# A helical minibinder against a TraR/DksA family regulator

The starting design is an 83-residue minibinder that lies against a helical surface of its target, a TraR/DksA family transcriptional regulator from Oceanospirillales. All structures and binding outcomes here are computed, not measured.

Target sequence: MDYHSLKQRLKTRENELTQRIERIKQNMQQSANKDWSEQAQERENDEVMEALGHEAVQELRQVKQAIQRIDEDEYGTCEHCGQAIPEARLEIMPYTARCIRCADQQQAMNR

Starting design: SFREDLERFLEDIKRLVEEAKSSGDMEELARRTAEAIRRVEDKDARLVVEFEVMQARRALAAGDLDKYLSIIERNLREVLDAW

The two are predicted to dock like this:
């Protein structure tokens, strides 16, 4: 896997996510300036925007972790067992820090 | 770093809220919170902090300092604990 190309795609995604969070923030700030008669609709919109914003914040965290792991030469190495994560898995799940065995083990513990 | 800046802000906001509980000065809390946000060095961390502090704005307007802190702390802790 070409980690230089991957890092560039992750940086692009990082920028997309930060722009999305900024737009959500601006939307919620603009709602505060709306007519008082729209307060109930504003609260429903705020709940939707908050949920979308938290989803974007969570993905931003994952992107930044992946970039950090590339910079520290840890990307593609399972954080739990230290084995190489197959490239096919990283292509599908670019944010994963675990090989499939360790990821399955973690999920089994949560059952 | 992103993580370190969020952790530092969490320590700062806990202290600021405790001071505001003693003083009762909600406007000063708002001002000092804005200053603490501006001191967050990582631009992405600053954006996340701005977003999460904004989620608590109605609690601050109501003078509910416990709720103000709990919303901010819960949301930023969720980001940190998912590391």
């Amino acid at each position: 896997m070409d980690y230089h190309s991957l890092k560039q795609r992750l940086k692009t995604r990082e920028n997309e996510l930060t722009q999305r969070i900024e737009r959500i923030k601006q939307n919620m700030q603009q709602s505060a300036n709306k007519d008082w008669s729209e307060q109930a609709q504003e609260r429903e919109n705020d709940e939707v925007m908050e949920a979308l914003g938290h989803e974007a914040v969570q993905e931003l965290r994952q992107v930044k972790q992946a970039i950090q792991r590339i910079d520290e030469d840890e990307y593609g190495t399972c954080e739990h067992c230290g084995q190489a994560i197959p490239e096919a898995r990283l292509e599908i799940m670019p944010y994963t820090a675990r090989c499939i065995r360790c990821a399955d083990q973690q999920q089994a513990m949560n059952r | 770093s992103f993580r370190e800046d969020l952790e530092r802000f969490l320590e700062d906001i806990k202290r600021l809220v405790e001071e505001a509980k003693s003083s009762g000065d909600m406007e000063e809390l708002a001002r000092r919170t804005a200053e603490a946000i501006r001191r967050v060095e990582d631009k992405d961390a600053r954006l996340v902090v701005e977003f999460e502090v904004m989620q608590a704005r109605r609690a601050l307007a109501a003078g509910d300092l416990d709720k103000y802190l709990s919303i901010i702390e819960r949301n930023l802790r969720e980001v940190l604990d998912a590391w």

The binder's helix 3 supplies most of the interface, with a largely nonpolar middle and salt bridges toward both ends. Helix 4 and the C-terminus sit near target R61, and helix 1 reaches target K64. Each round makes replacements in the current lead, initially the starting design, and is compared with it. Replacement positions always refer to the binder.

## Round 1: F to L at position 2

Binder F2, in helix 1, rests against target K64. Modeling suggests that with leucine here the binder loses much of its affinity. No reliable bound arrangement emerges. Leucine may cover the lysine's carbon chain less well than a ring, though that contact hardly explains so large a loss.

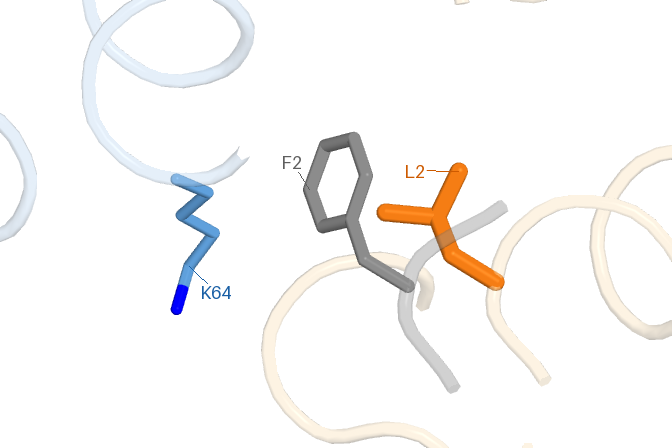
F to L at position 2 beside target K64, with the old side chain gray, the new one orange and target residues blue. Throughout, dashed lines are the polar contacts of just the one model drawn; some don't hold up in repeat predictions, and the text doesn't count them.

## Round 2: D to L at position 44

Binder D44, early in helix 3, forms a salt bridge with target K64, touches T18 and sits near the like-charged E14. The short version: binding is expected to be much worse. The binder has no dependable placement, suggesting that losing the salt bridge outweighs any relief from repulsion.

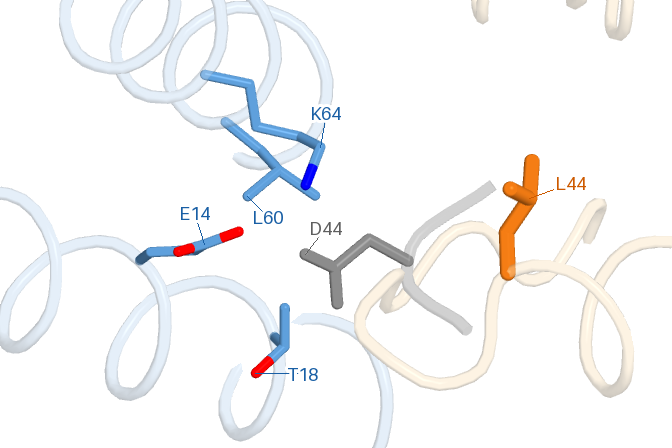
D to L at position 44, laid onto the earlier pose, with target E14, T18, L60 and K64.

## Round 3: R to Y at position 57 and A to D at position 82

Binder R57, in helix 3, pairs with target D46. Binder A82, in helix 4, meets target R61 through packing and a backbone hydrogen bond. Honestly, this mutant looks like a large step backward in the prediction. Its docking is uncertain. The lost charge pair is a plausible cause, but either replacement could be responsible.

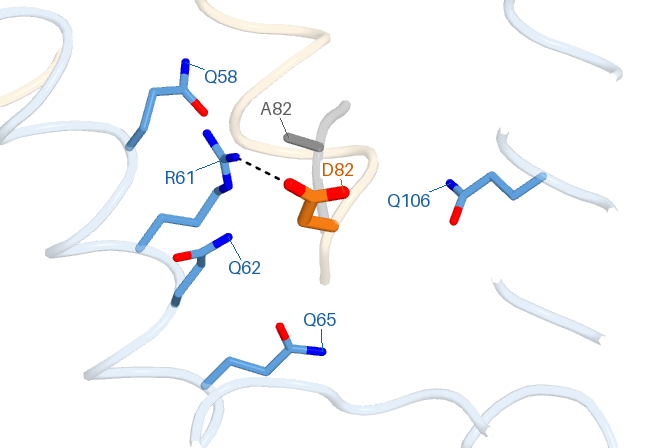
A to D at position 82, with target Q58, R61, Q62 and Q65.

## Round 4: R to Y at position 57 and W to F at position 83

Binder R57 bridges to target D46, while the binder's terminal W83 lies against target R61 and Q65. Modeling suggests a steep loss of affinity, with no convincing complex. Sharing Y57 with round 3 casts suspicion on that tyrosine, though the smaller terminal ring may also cost packing.

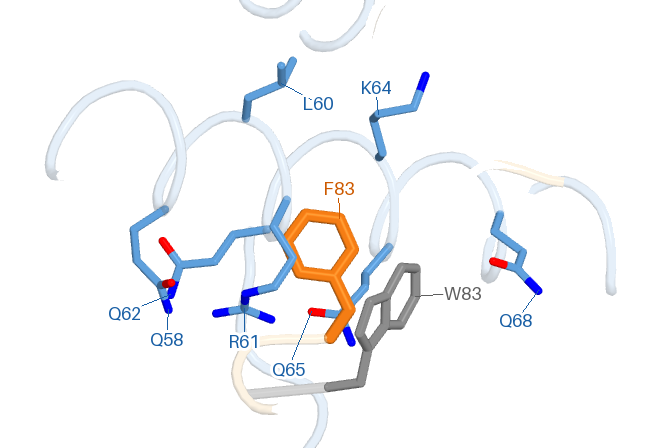
W to F at position 83, laid onto the earlier pose, with target L60, R61, K64 and Q65.

## Round 5: F to D at position 2 and F to I at position 51

Binder F2 touches target K64, and binder F51, midway along helix 3, nestles among target I21, I24, G53 and H54. In short, predicted binding is far worse. The model settles on no clear placement. Removing both rings probably sacrifices nonpolar contact, but their shares cannot be separated.

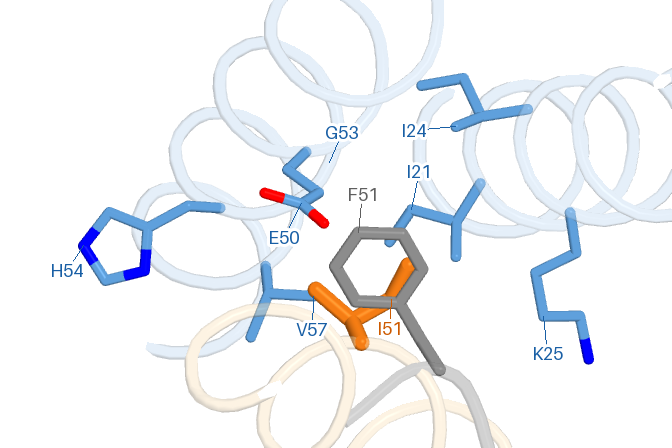
F to I at position 51, with target I21, I24, G53 and H54.

## Round 6: F to V at position 51 and E to Q at position 52

Binder F51 covers the patch around target I21 and G53, and its neighbor E52 hydrogen-bonds to target H54. The modeled mutant looks like a major setback, with its position on the target unresolved. Glutamine can still hydrogen-bond, so valine's short reach is the more tempting explanation, although neither is tested alone.

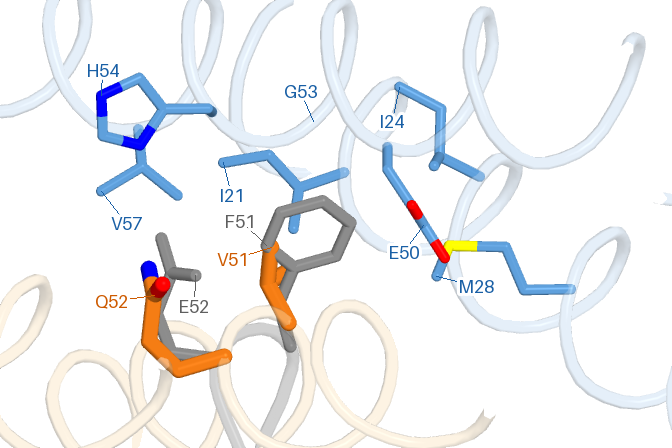
F to V at position 51 and E to Q at position 52, with target I21, I24, G53 and H54.

## Round 7: E to D at position 50 and F to L at position 51

Binder E50 pairs with target K25 but lies near the acidic target E22. Binder F51 contacts target I21, I24, G53 and H54. Modeling suggests that the binder gains affinity, and this variant becomes the current lead.

Binder D50 keeps the salt bridge and also rests against target K25, while binder L51 meets target I21, K25 and G53. Elsewhere, binder R57 gains packing and a backbone hydrogen bond at target M28, and binder W83 reaches target L60. Binder F2 loses its packing with target K64, as do binder V79 and A82 with target R61. The shorter acid may ease repulsion from target E22, but this round alone cannot assign credit.

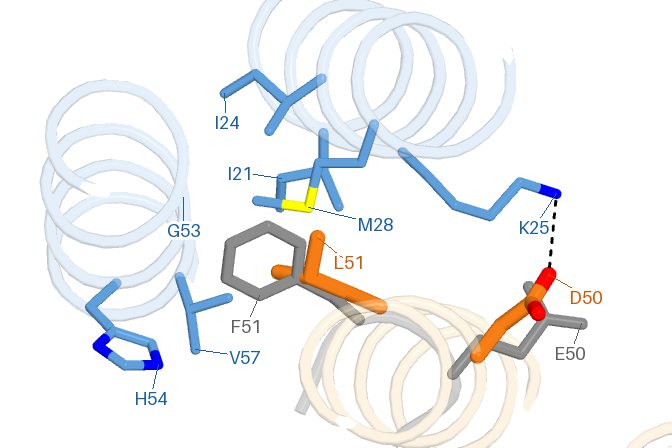
E to D at position 50 and F to L at position 51, with target I21, I24, K25 and G53.

## Round 8: D to E at position 50 and L to S at position 51

Binder D50 pairs with target K25, and binder L51 touches target I21, K25 and G53. The short version: binding is predicted to be much weaker, with no trustworthy complex. Because the starting design docks with glutamate at position 50, serine is the likelier cause, presumably being too small and polar for this patch.

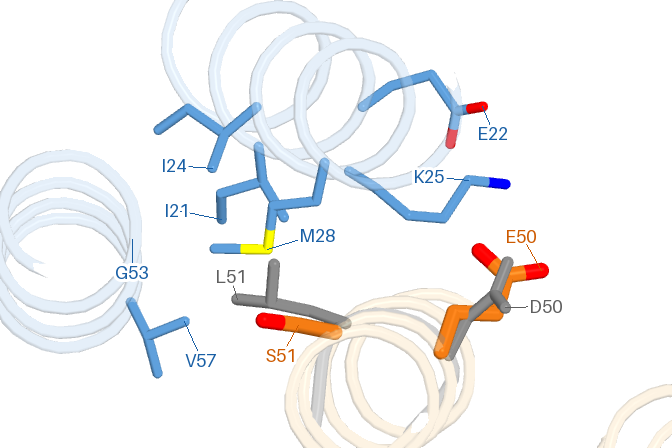
D to E at position 50 and L to S at position 51, laid onto the earlier pose, with target I21, E22, K25 and G53.

## Round 9: L to N at position 47 and N to T at position 75

Binder L47, in helix 3, lies against target T18 and I21. Binder N75, in helix 4, only grazes target H54. Honestly, the prediction makes this look like a big step backward. No stable placement is evident. Polar asparagine may suit the leucine's surroundings poorly, though threonine could contribute too.

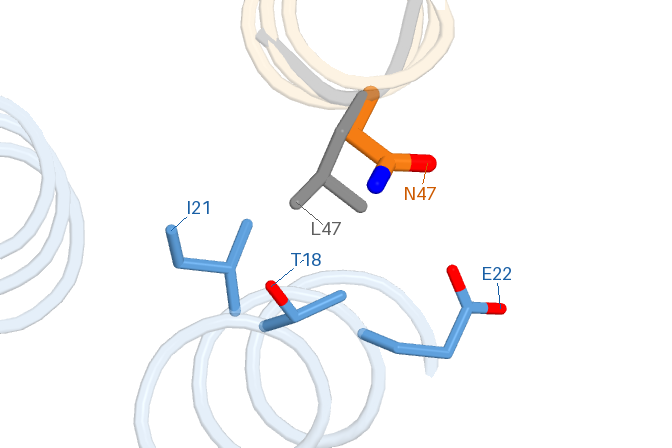
L to N at position 47, laid onto the earlier pose, with target T18, I21 and E22.

## Round 10: D to E at position 44

In the current lead, binder D44 touches and pairs with target K64, close to target E14. Modeling suggests that the binder loses a great deal of affinity. The bound arrangement becomes uncertain even though the charge is preserved, and the contacts do not explain why.

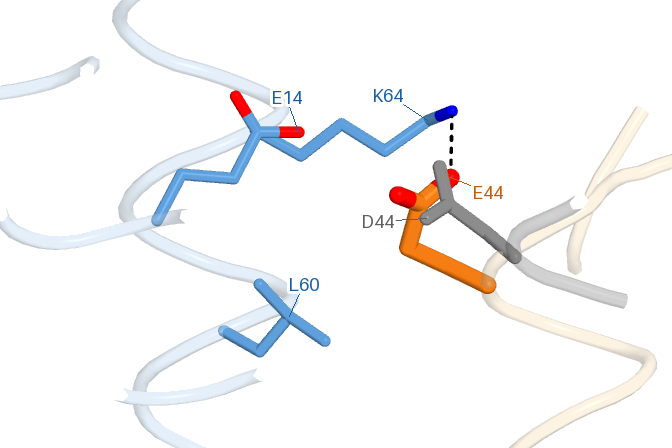
D to E at position 44, with target E14, L60 and K64.

## Round 11: M to Y at position 54 and W to Y at position 83

Binder M54, in helix 3, fits against target K25, M28 and Q29. Binder W83 covers target L60, R61 and K64. In brief, far worse binding is expected. No credible docking results. A rigid ring may fit poorly where methionine can bend, or the smaller terminal ring may cover too little.

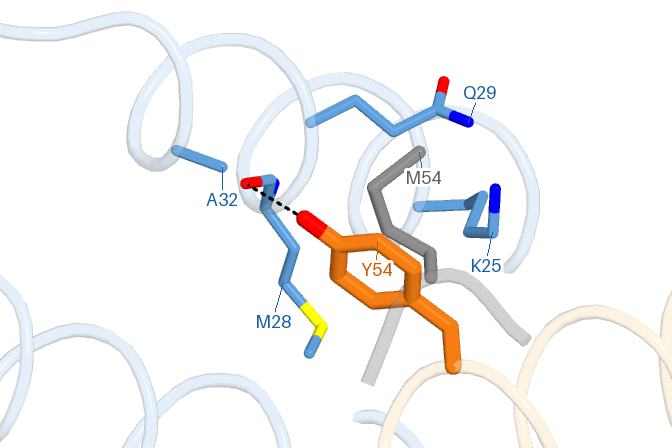
M to Y at position 54, with target K25, M28, Q29 and A32.

## Round 12: R to A at position 58

Binder R58, late in helix 3, forms a salt bridge with target D46 near the like-charged target R43. The computed mutant looks much worse and cannot be placed reliably. Alanine removes both attraction and repulsion, and the attraction apparently matters more.

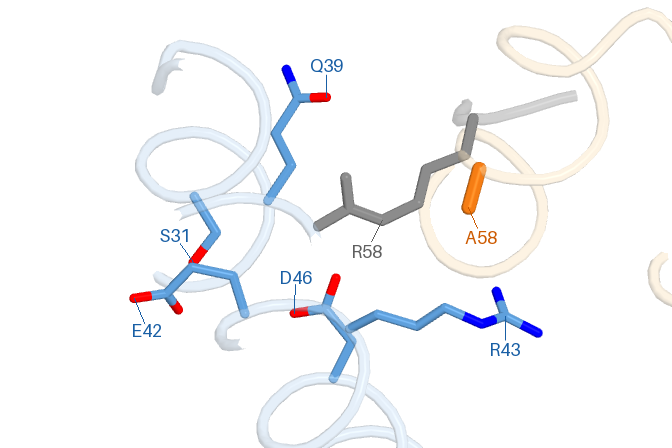
R to A at position 58, with target E42, R43 and D46.

## Round 13: N to T at position 75

Binder N75 makes only glancing contact with target H54. Modeling suggests that with threonine alone the binder loses affinity. The new residue brushes the same histidine, so the contacts offer no explanation. The loss is milder than in round 9, implying that asparagine at position 47 adds harm there.

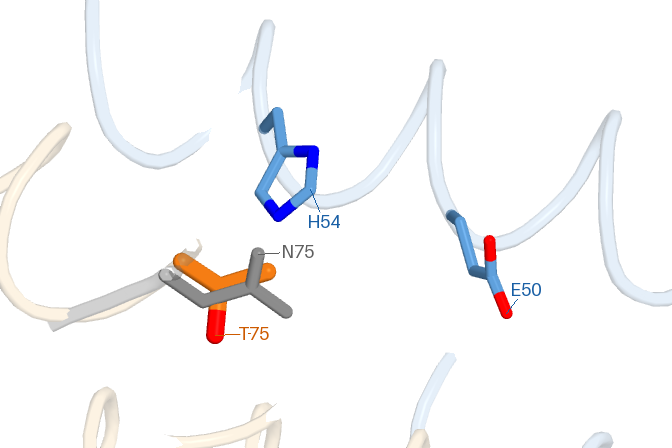
N to T at position 75, with target E50 and H54.

## Round 14: D to W at position 44

Binder D44 holds its salt bridge to target K64 beside target E14. The short version for tryptophan: much worse predicted binding. No well-defined complex appears. The bulky, neutral ring cannot replace the charge pair and may crowd the site.

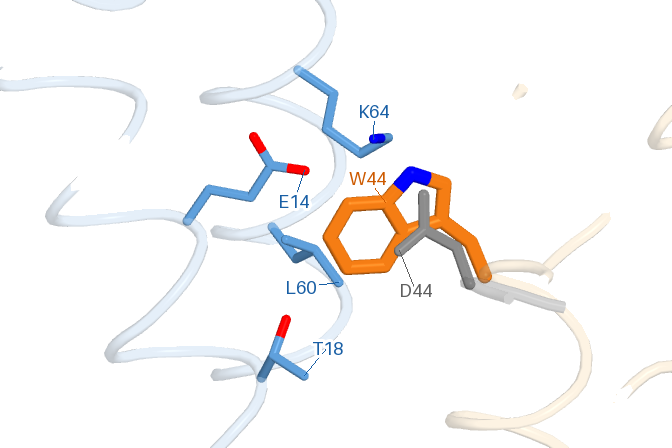
D to W at position 44, laid onto the earlier pose, with target E14, T18, L60 and K64.

## Round 15: L to F at position 51

Binder L51 sits against target I21, K25 and G53. Honestly, this mutant looks like an improvement in the model, and it becomes the current lead.

Phenylalanine keeps those contacts and adds target I24, probably filling the patch more completely. The lead now differs from the start only by binder D50, which points to that aspartate as the source of the predicted gain in round 7.

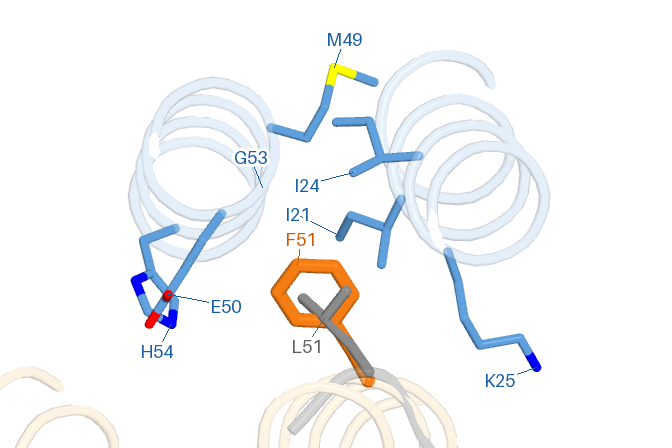
L to F at position 51, with target I21, I24, K25 and G53.

## Round 16: R to F at position 58

In this lead, binder R58 forms salt bridges with target E42 and D46. Modeling suggests a sharp fall in affinity, leaving the docking unresolved. Together with the alanine result, this implies that the acidic patch needs positive charge and that bulk is no substitute.

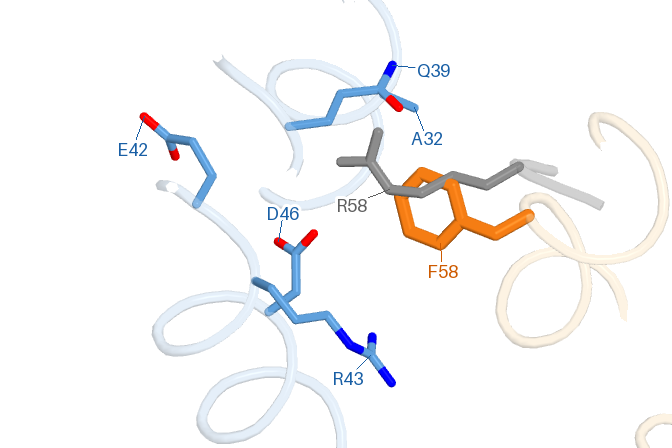
R to F at position 58, with target E42, R43 and D46.

## Round 17: R to Y at position 58 and A to W at position 82

Binder R58 pairs with target E42 and D46, and binder A82 has a backbone hydrogen bond with target R61. Put briefly, binding is expected to be far weaker, and no placement is convincing. Losing the arginine could be enough, as in rounds 12 and 16, so tryptophan's own effect is unknown.

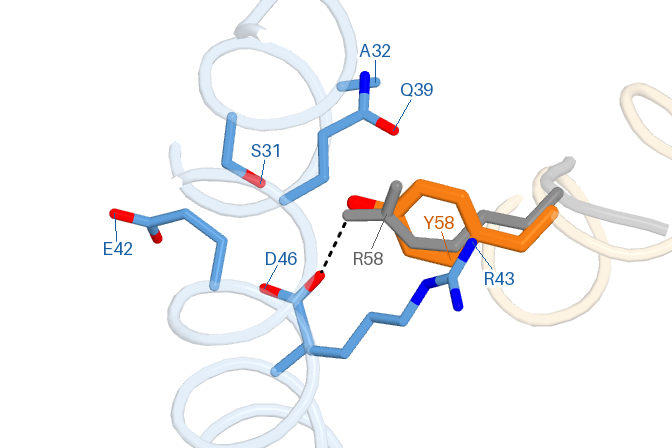
R to Y at position 58, with target Q39, E42, R43 and D46.

## Round 18: D to E at position 44

Binder D44 still pairs with target K64 near target E14, now in a lead carrying F51. The modeled mutant looks like an improvement and becomes the current lead.

Binder E44 retains the salt bridge and adds packing against target E14 and L60, despite the nearby like charge. Binder F2 and D42 regain their contacts with target K64, and binder E78 gains a backbone hydrogen bond with target Q58. Binder D50 is no longer close to target E22, while binder R57 loses its packing with target M28.

The same replacement fares very badly in round 10, where the only sequence difference is leucine at position 51. The longer acid may help only when phenylalanine seats the helix suitably.

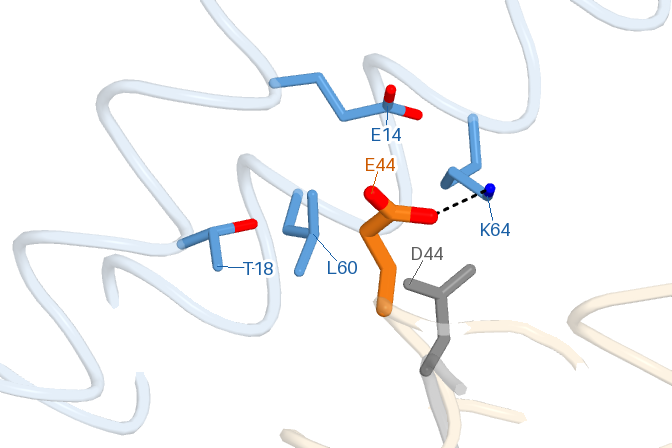
D to E at position 44, with target E14, T18, L60 and K64.

## Round 19: F to Q at position 51

Binder F51 lies across target I21, I24, K25 and G53. Modeling suggests that with glutamine the binder loses much of its affinity. No reliable complex remains, probably because a polar amide is a poor partner for this mostly nonpolar surface.

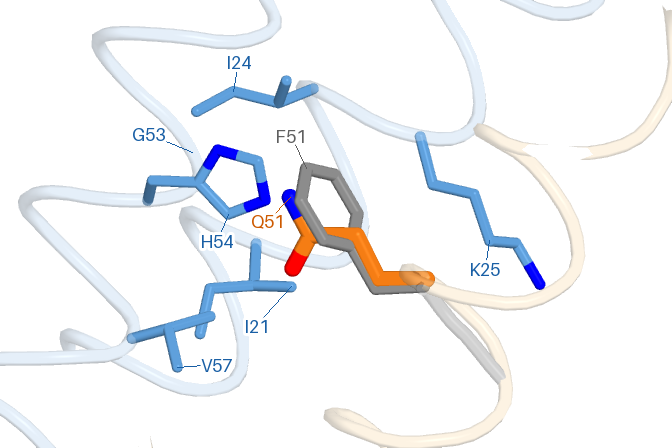
F to Q at position 51, laid onto the earlier pose, with target I21, I24, K25 and G53.

## The resulting design and what the target wants

The best design is the round 18 variant, with D to E at position 44 and E to D at position 50. It is predicted to bind far better than the start, and its modeled interface is well defined.

Final design: SFREDLERFLEDIKRLVEEAKSSGDMEELARRTAEAIRRVEDKEARLVVDFEVMQARRALAAGDLDKYLSIIERNLREVLDAW

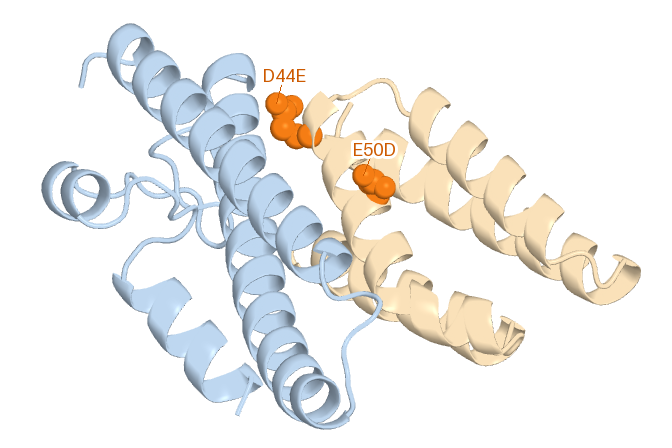
The whole final complex, with the target pale blue, the binder pale orange and side chains that differ from the start as orange spheres.

The predictions favor a nonpolar center on the binder's helix 3. Phenylalanine is the best residue tried at position 51, covering target I21, I24, K25 and G53, with leucine the predicted runner-up. Binder L47 and M54 flank it, although M54 is only tested alongside another replacement.

Around that center, the predictions favor complementary charges: aspartate at position 50 for target K25, arginine at 58 for target D46, and an acid at 44 for target K64. Length matters too, since glutamate is preferred at 44 with binder F51, and aspartate with binder L51. The models also favor keeping binder F2 and N75. Support for binder E52, R57, A82 and W83 is less direct, coming from their contacts and from paired replacements.

The predictions argue against small or polar residues in the center, neutral replacements at positions 44 and 58, and assuming that a replacement behaves the same way once another part of the helix has changed.